# Fitting a nanobody to NAD(P)H-dependent oxidoreductase subunit E

How does a binder grip a surface where charged side chains sit beside aromatic rings and exposed backbone? Polar groups that give up water need new partners, while rings need a close fit. That is the problem at this site on bacterial NAD(P)H-dependent oxidoreductase subunit E, and the binder is a 113-residue nanobody. All structures and outcomes here come from computational prediction, so real binding may differ.

Target sequence: MVTFYTMFLEKPIGRYHLQVCSNLSCTLAGANDILNYLIDKLKIKPGETTADGRFTLTTVECLGACEHAPCMMVNYDYYGQLTPAKIDEILDGLE

Starting nanobody: QVQLQESGGGLVQPGGSLRLSCAASGTSSHPGHMGWYRQAPGKERELVASINSYGRTKYAESVEGRFTISRDNVKNTLYLQMNSLKPEDTAMYYCRDIAWDSWGQGTQVTVSS

Predicted starting complex, target first:
Amino acid sequence: MVTFYTMFLEKPIGRYHLQVCSNLSCTLAGANDILNYLIDKLKIKPGETTADGRFTLTTVECLGACEHAPCMMVNYDYYGQLTPAKIDEILDGLE
Amino acid sequence: QVQLQESGGGLVQPGGSLRLSCAASGTSSHPGHMGWYRQAPGKERELVASINSYGRTKYAESVEGRFTISRDNVKNTLYLQMNSLKPEDTAMYYCRDIAWDSWGQGTQVTVSS
């Protein structure tokens, strides 16, 4: 693996990295609805960072918490049993 | 699974103070996003105060300046210091692990002359 010093690093750089579980079990539990809610709320697609630099949205195949689906991580914090209302509550506390 | 146990409720006169505690036990290693909620008779359960894993706190407008949420990560205990209590603060108070939607059984706070 070759690493370059460039101003265009490949890693998501937002202050808060939102990782939505997208495996089959999570999808059947409604992960796509959660992902679509986040896309619409943040006005970004997976892999993108909000214009204010706060949020980077990605998907991940497994968070290890499928019994609590739909789930996501915010940086290193797990949140399960997601609903639109719970997402609003979580994001409201992030500056 | 996390188990939550509230304590510290009771009967207090208007203007008095109480400190609620919520002990967390179980498999959770990160008591990150926690909150206190209350439900008065005939009302919906409402957020009183929350604290996220970054230490950011949020308070209901009706309690701001009077109540303080805090936690001790070594003891896995969430606190609510309630000062200048009013009769309208009378309610069942619940501890919640917001990450997993786990609730305690509640502790009664009654403010009455």

Numbering is sequential along each chain and follows no antibody scheme. Each variant is made from, and compared with, the working design: the best one so far, initially the starting nanobody.

## I98D

The binder's Ile98, in the CDR3 loop, hydrogen-bonds through its backbone to the target's Lys86. What happens with aspartate here?

Prediction: The modelled interaction gets much weaker, and no reliable pose emerges. The new negative charge may be repelled by the target's nearby Glu89.

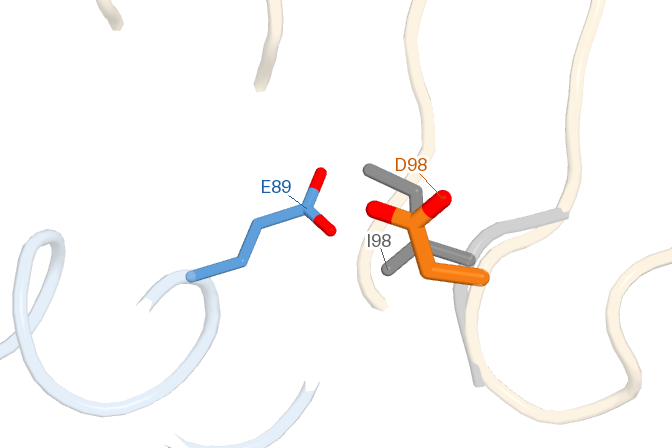
I98D overlaid on the earlier design's pose near Glu89, with the old side chain gray, the new one orange and target residues blue. In every panel, a dashed line is a polar contact in that particular model; the discussion ignores those that don't recur across predictions.

## A99T

Ala99 in CDR3 rests against the target's Tyr79, and its backbone hydrogen-bonds to Lys86 and the backbone of Gly80. How does threonine compare?

Prediction: The calculation strongly disfavors it and cannot place the binder with confidence. Threonine branches right beside the backbone, which may crowd this close approach.

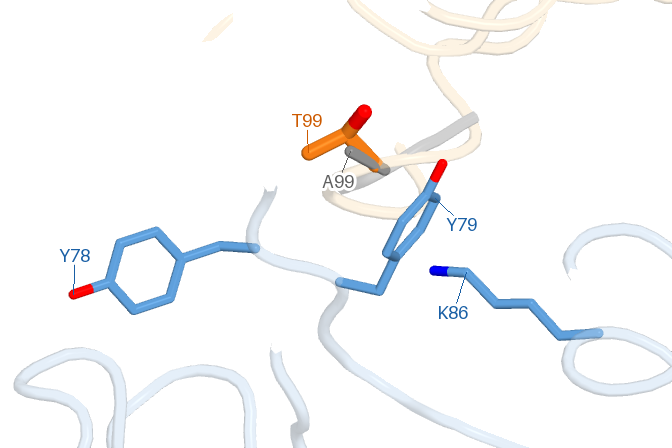
A99T with the target's Tyr78, Tyr79 and Lys86.

## I98N

What if Ile98, with its backbone bond to the target's Lys86, becomes a neutral, polar asparagine?

Prediction: This variant is predicted to bind more weakly. Asn98 keeps that bond and adds one to the target's Glu89, but the binder's Lys58 loses its salt bridge to Asp92. The new bond may not repay that loss.

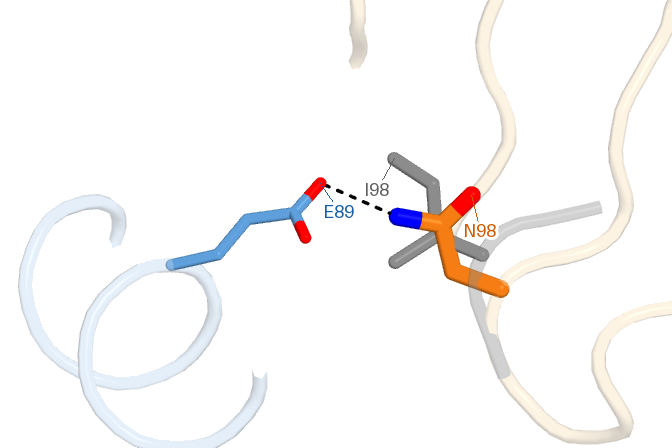
I98N beside the target's Glu89.

## K58E

Lys58 in CDR2 forms a salt bridge with Asp92 on the target's helix. What does reversing its charge do?

Prediction: Predicted binding is weaker. Glu58 only grazes the target's Asp92 and Gly93, probably because an attraction has become a repulsion between acids.

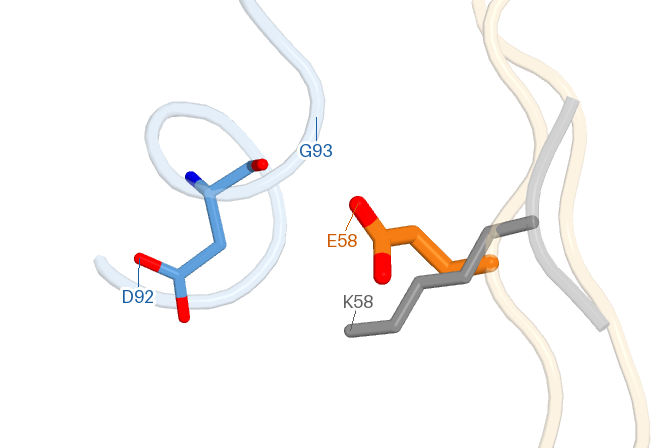
K58E with the target's Asp92 and Gly93.

## A99L

Ala99 lies against the target's Tyr79 and makes backbone bonds to Gly80 and Lys86. How does a larger, hydrophobic leucine fare?

Prediction: The edit is predicted to diminish binding sharply, leaving the pose uncertain. Leucine's forked end may fit poorly, and it offers nothing to nearby polar groups.

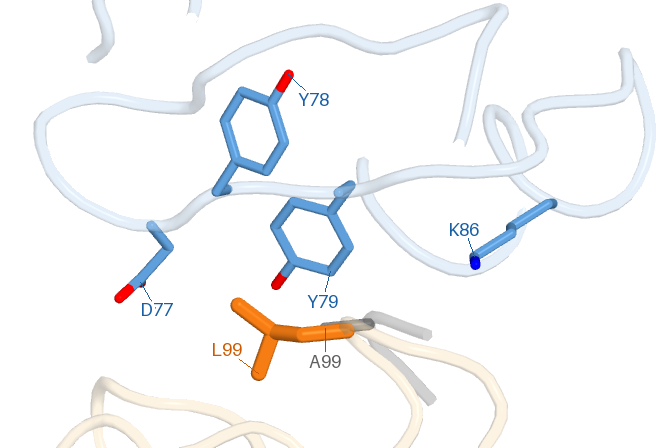
A99L among the target's Asp77, Tyr78, Tyr79 and Lys86.

## R96W + I98R

In CDR3, Arg96 makes a salt bridge with the target's Glu89, and Ile98 a backbone bond with Lys86. What follows from tryptophan at 96 and arginine at 98?

Prediction: The pair is heavily disfavored by the calculation, with no dependable pose. Removing the bridging arginine or placing a positive charge near Lys86 could each be costly.

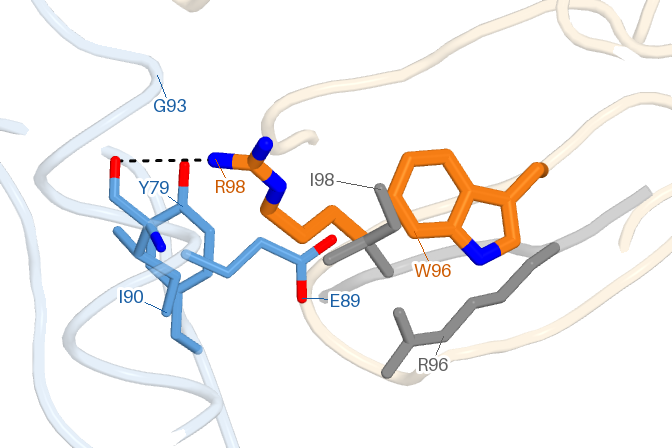
R96W + I98R with the target's Tyr79, Glu89, Ile90 and Gly93.

## K58D

What if Lys58, the partner of the target's Asp92, becomes a short aspartate?

Prediction: The modelled interaction gets weaker. Asp58 makes no lasting contact, and the binder's Trp100 stops packing against Gly80. As with glutamate, an acid facing an acid is the likely cost.

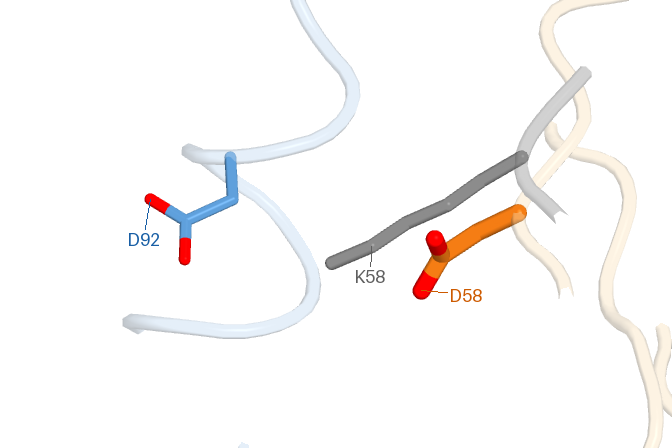
K58D and the target's Asp92.

## P31I + W100Y

Pro31 in CDR1 has no persistent target contact, while Trp100 in CDR3 lies against the target's Ala65, His68, Tyr78 and Gly80. How do isoleucine at 31 and tyrosine at 100 fare?

Prediction: This variant is predicted to bind more tightly and becomes the working design. Ile31 also makes no lasting contact, and Tyr100 touches only His68 and Tyr78. The contacts do not explain the gain, and neither edit can be credited alone.

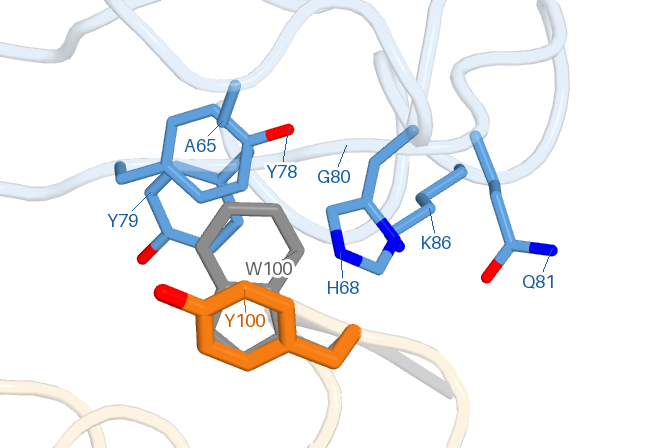
W100Y with the target's Ala65, His68, Tyr78, Tyr79, Gly80, Gln81 and Lys86.

## S53R + Y100K

Ser53 in CDR2 hydrogen-bonds to the target's Asp77, and Tyr100 sits against His68 and Tyr78. What do arginine at 53 and lysine at 100 bring?

Prediction: Predicted binding is far weaker, and the pose is unresolved. Arginine may be too long for serine's place, or lysine a poor substitute for a packing ring.

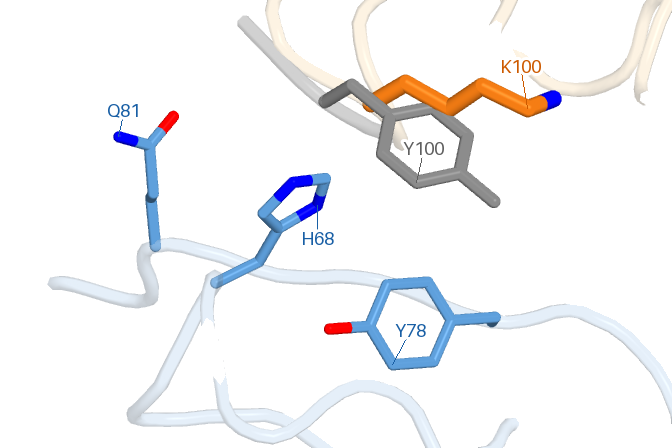
Y100K with the target's His68, Tyr78 and Gln81.

## R56W + I98A

Arg56 in CDR2 packs against the target's Glu95 and forms a salt bridge with it, while Ile98 bonds through its backbone to Lys86. What about tryptophan at 56 with alanine at 98?

Prediction: Together they are predicted to diminish binding greatly, and no trustworthy pose results. Tryptophan cannot form the bridge and alanine may support CDR3 less well, but their effects cannot be separated.

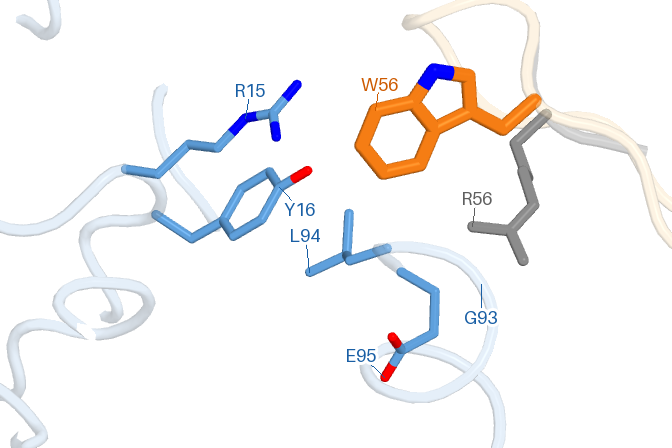
R56W near the target's Arg15, Tyr16, Gly93, Leu94 and Glu95.

## I98N + A99R

Ile98 and Ala99 both make backbone bonds to the target's Lys86, and Ala99 also meets Tyr79 and Gly80. How does asparagine at 98 do alongside arginine at 99?

Prediction: The modelled interaction gets far weaker, with no settled pose. I98N was already unfavorable alone in the starting nanobody, and Arg99 may add crowding or repulsion from Lys86.

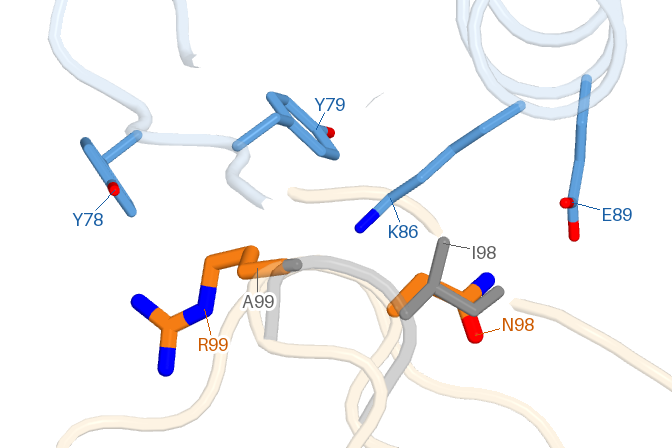
I98N + A99R with the target's Tyr78, Tyr79, Lys86 and Glu89.

## N52D

Asn52 in CDR2 hydrogen-bonds to the backbone of the target's Gly93. What happens with aspartate, similar in shape but charged?

Prediction: The calculation strongly disfavors the edit and finds no convincing pose. Asparagine probably donates its hydrogen bond to a backbone carbonyl, which aspartate cannot do. The target's Asp77 may also repel it.

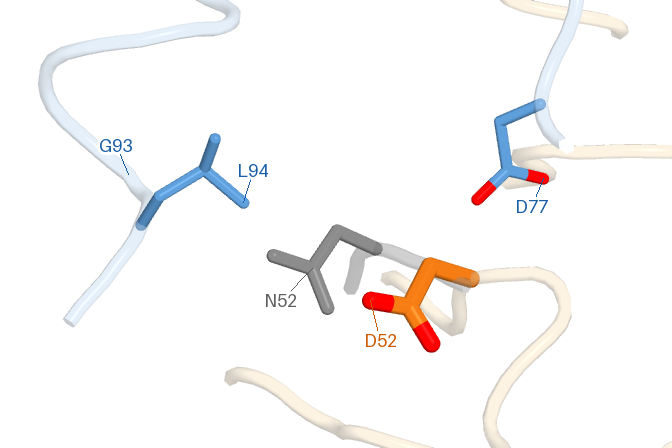
N52D near the target's Asp77, Gly93 and Leu94.

## A99Q

Ala99 still touches the target's Tyr79 and makes backbone bonds to Gly80 and Lys86. What does glutamine do here?

Prediction: The edit is predicted to boost binding and joins the working design. Gln99 keeps the Gly80 bond, packs against Tyr78 and Tyr79, and hydrogen-bonds to the Tyr78 backbone. The Lys86 bond goes, as does the contact between the binder's Tyr100 and His68. A slender stem with a neutral polar tip seems to fit where branched side chains did not.

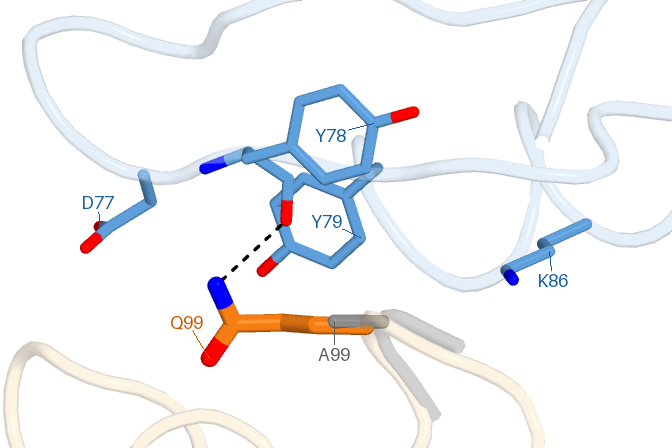
A99Q among the target's Asp77, Tyr78, Tyr79 and Lys86.

## N52H + D101P

Asn52 bonds to the target's Gly93 backbone, and Asp101 in CDR3 forms a salt bridge with Lys86. How do histidine at 52 and proline at 101 compare?

Prediction: This variant is predicted to bind much more weakly, and its placement is uncertain. Histidine may misalign the hydrogen bond, while proline removes the charge and constrains the loop. Either could be responsible.

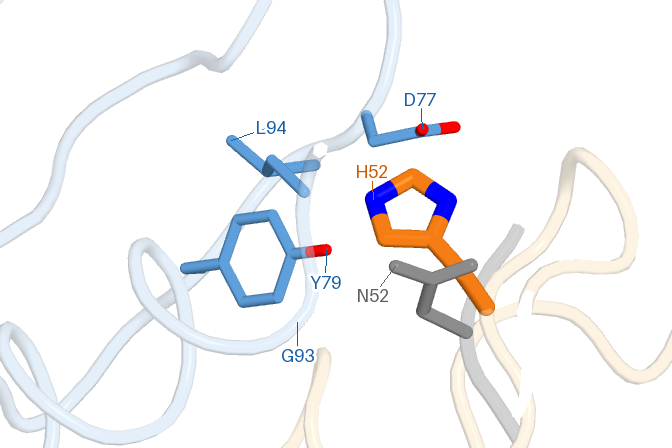
N52H with the target's Asp77, Tyr79, Gly93 and Leu94.

## Y54R

Tyr54 in CDR2 packs against the target's Tyr16 and Leu94 and hydrogen-bonds to Asn75. What if it becomes arginine?

Prediction: Predicted binding is much weaker. Arg54 merely brushes Tyr16 and Asn75, although the binder's Tyr100 regains His68. A flexible, charged chain apparently replaces neither the ring's packing nor its hydroxyl's bond.

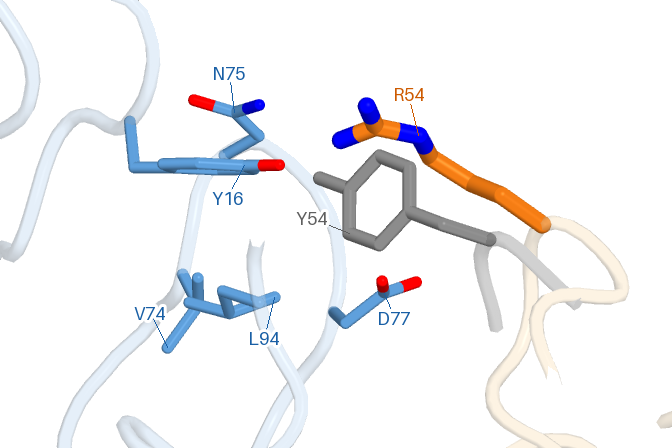
Y54R among the target's Tyr16, Val74, Asn75, Asp77 and Leu94.

## D101L

Asp101 pairs with the target's Lys86. How does leucine, similarly branched but uncharged, fare?

Prediction: The modelled interaction gets much weaker and lacks a reliable pose. Leaving Lys86 without its acidic partner is the likely cause.

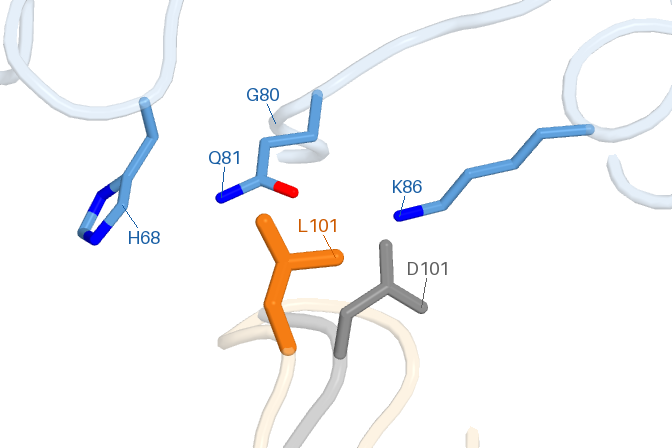
D101L with the target's His68, Gly80, Gln81 and Lys86.

## I98V + D101Y

Ile98 and Asp101 both engage the target's Lys86, by backbone bond and salt bridge respectively. What about valine at 98 with tyrosine at 101?

Prediction: The combination is strongly disfavored by the calculation. Val98 keeps the backbone bond and packs against Tyr79, and Tyr101 rests on Gln81, but the salt bridge is gone. That loss plausibly outweighs the added packing, though valine may contribute.

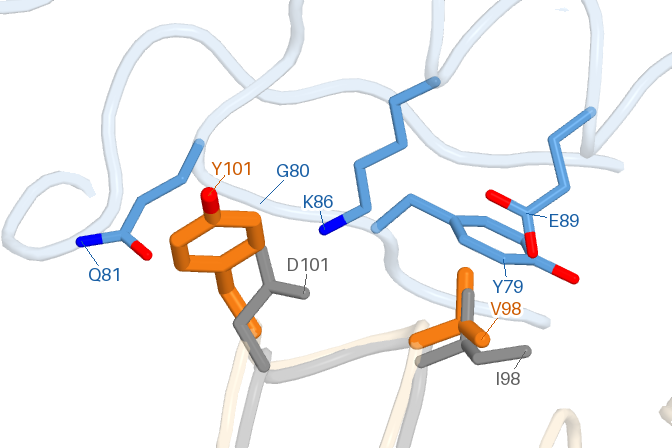
I98V + D101Y with the target's Tyr79, Gly80, Gln81, Lys86 and Glu89.

## Y54W

Tyr54 lies against the target's Tyr16 and Leu94 and bonds to Asn75. What does the larger ring system of tryptophan do?

Prediction: The edit is predicted to diminish binding greatly. Trp54 packs against Tyr16, Val74, Asn75 and Leu94 but makes no hydrogen bond to Asn75. As with arginine, the result suggests that tyrosine's shape and hydroxyl matter here.

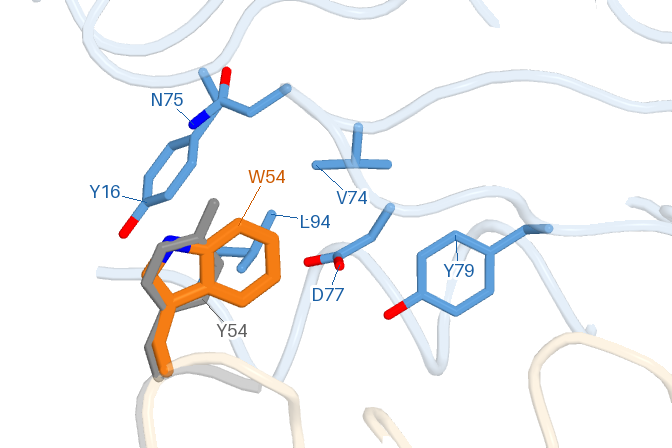
Y54W among the target's Tyr16, Val74, Asn75, Asp77, Tyr79 and Leu94.

## D101E

What if Asp101, which bridges to the target's Lys86, is lengthened to glutamate?

Prediction: Predicted binding is stronger, and the edit is carried forward. Glu101 keeps the salt bridge and also packs against the target's Gln81. The extra methylene probably adds reach while preserving the charge.

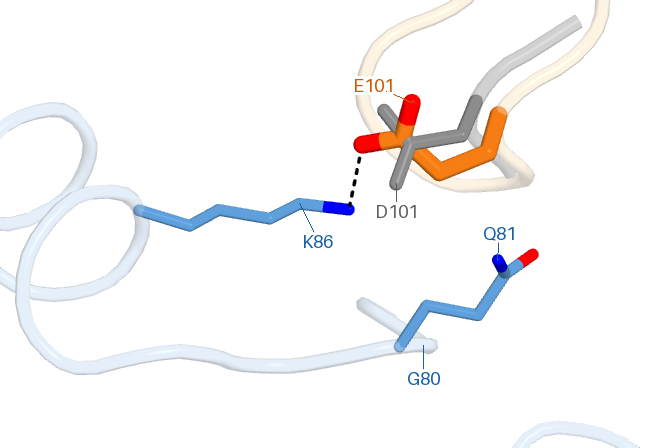
D101E with the target's Gly80, Gln81 and Lys86.

## What this target wants from a binder

The best design overall carries P31I + A99Q + W100Y + D101E. It is predicted to bind far more tightly than the starting nanobody, with a confidently modelled interface.

Final nanobody: QVQLQESGGGLVQPGGSLRLSCAASGTSSHIGHMGWYRQAPGKERELVASINSYGRTKYAESVEGRFTISRDNVKNTLYLQMNSLKPEDTAMYYCRDIQYESWGQGTQVTVSS

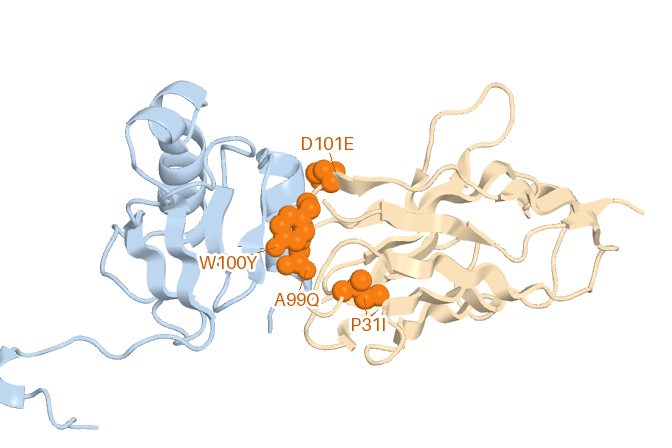
The final complex, with the target pale blue, the binder pale orange and side chains that differ from the start as orange spheres.

In CDR3, the predictions favor an acid at 101 facing the target's Lys86, with glutamate ahead of aspartate. At 99 they favor glutamine, which packs along the target's Tyr78 and Tyr79 and bonds to the backbone there. Tyr100 supplies a ring against Tyr78, though it was only tested together with Ile31. Isoleucine remains the choice at 98, as every variant replacing it was disfavored.

In CDR2, they favor Asn52 bonded to the target's Gly93 backbone and Tyr54 combining packing with a bond to Asn75. The binder's Ser53 meets Asp77, Arg56 meets Glu95, and His33 in CDR1 meets Tyr79, but none was tested alone. Lysine at 58 is preferred to either acid, although its salt bridge is absent from the final model. Arg96 has also lost its bridge and lies near the like-charged Lys86, so not every starting charge pair appears essential.

The predictions argue against acids at binder positions 52, 58 and 98, threonine or leucine at 99, and loss of the charge at 101. They also disfavor trading a hydrogen bond or salt bridge for extra packing, as the variants at 54 and 101 suggest.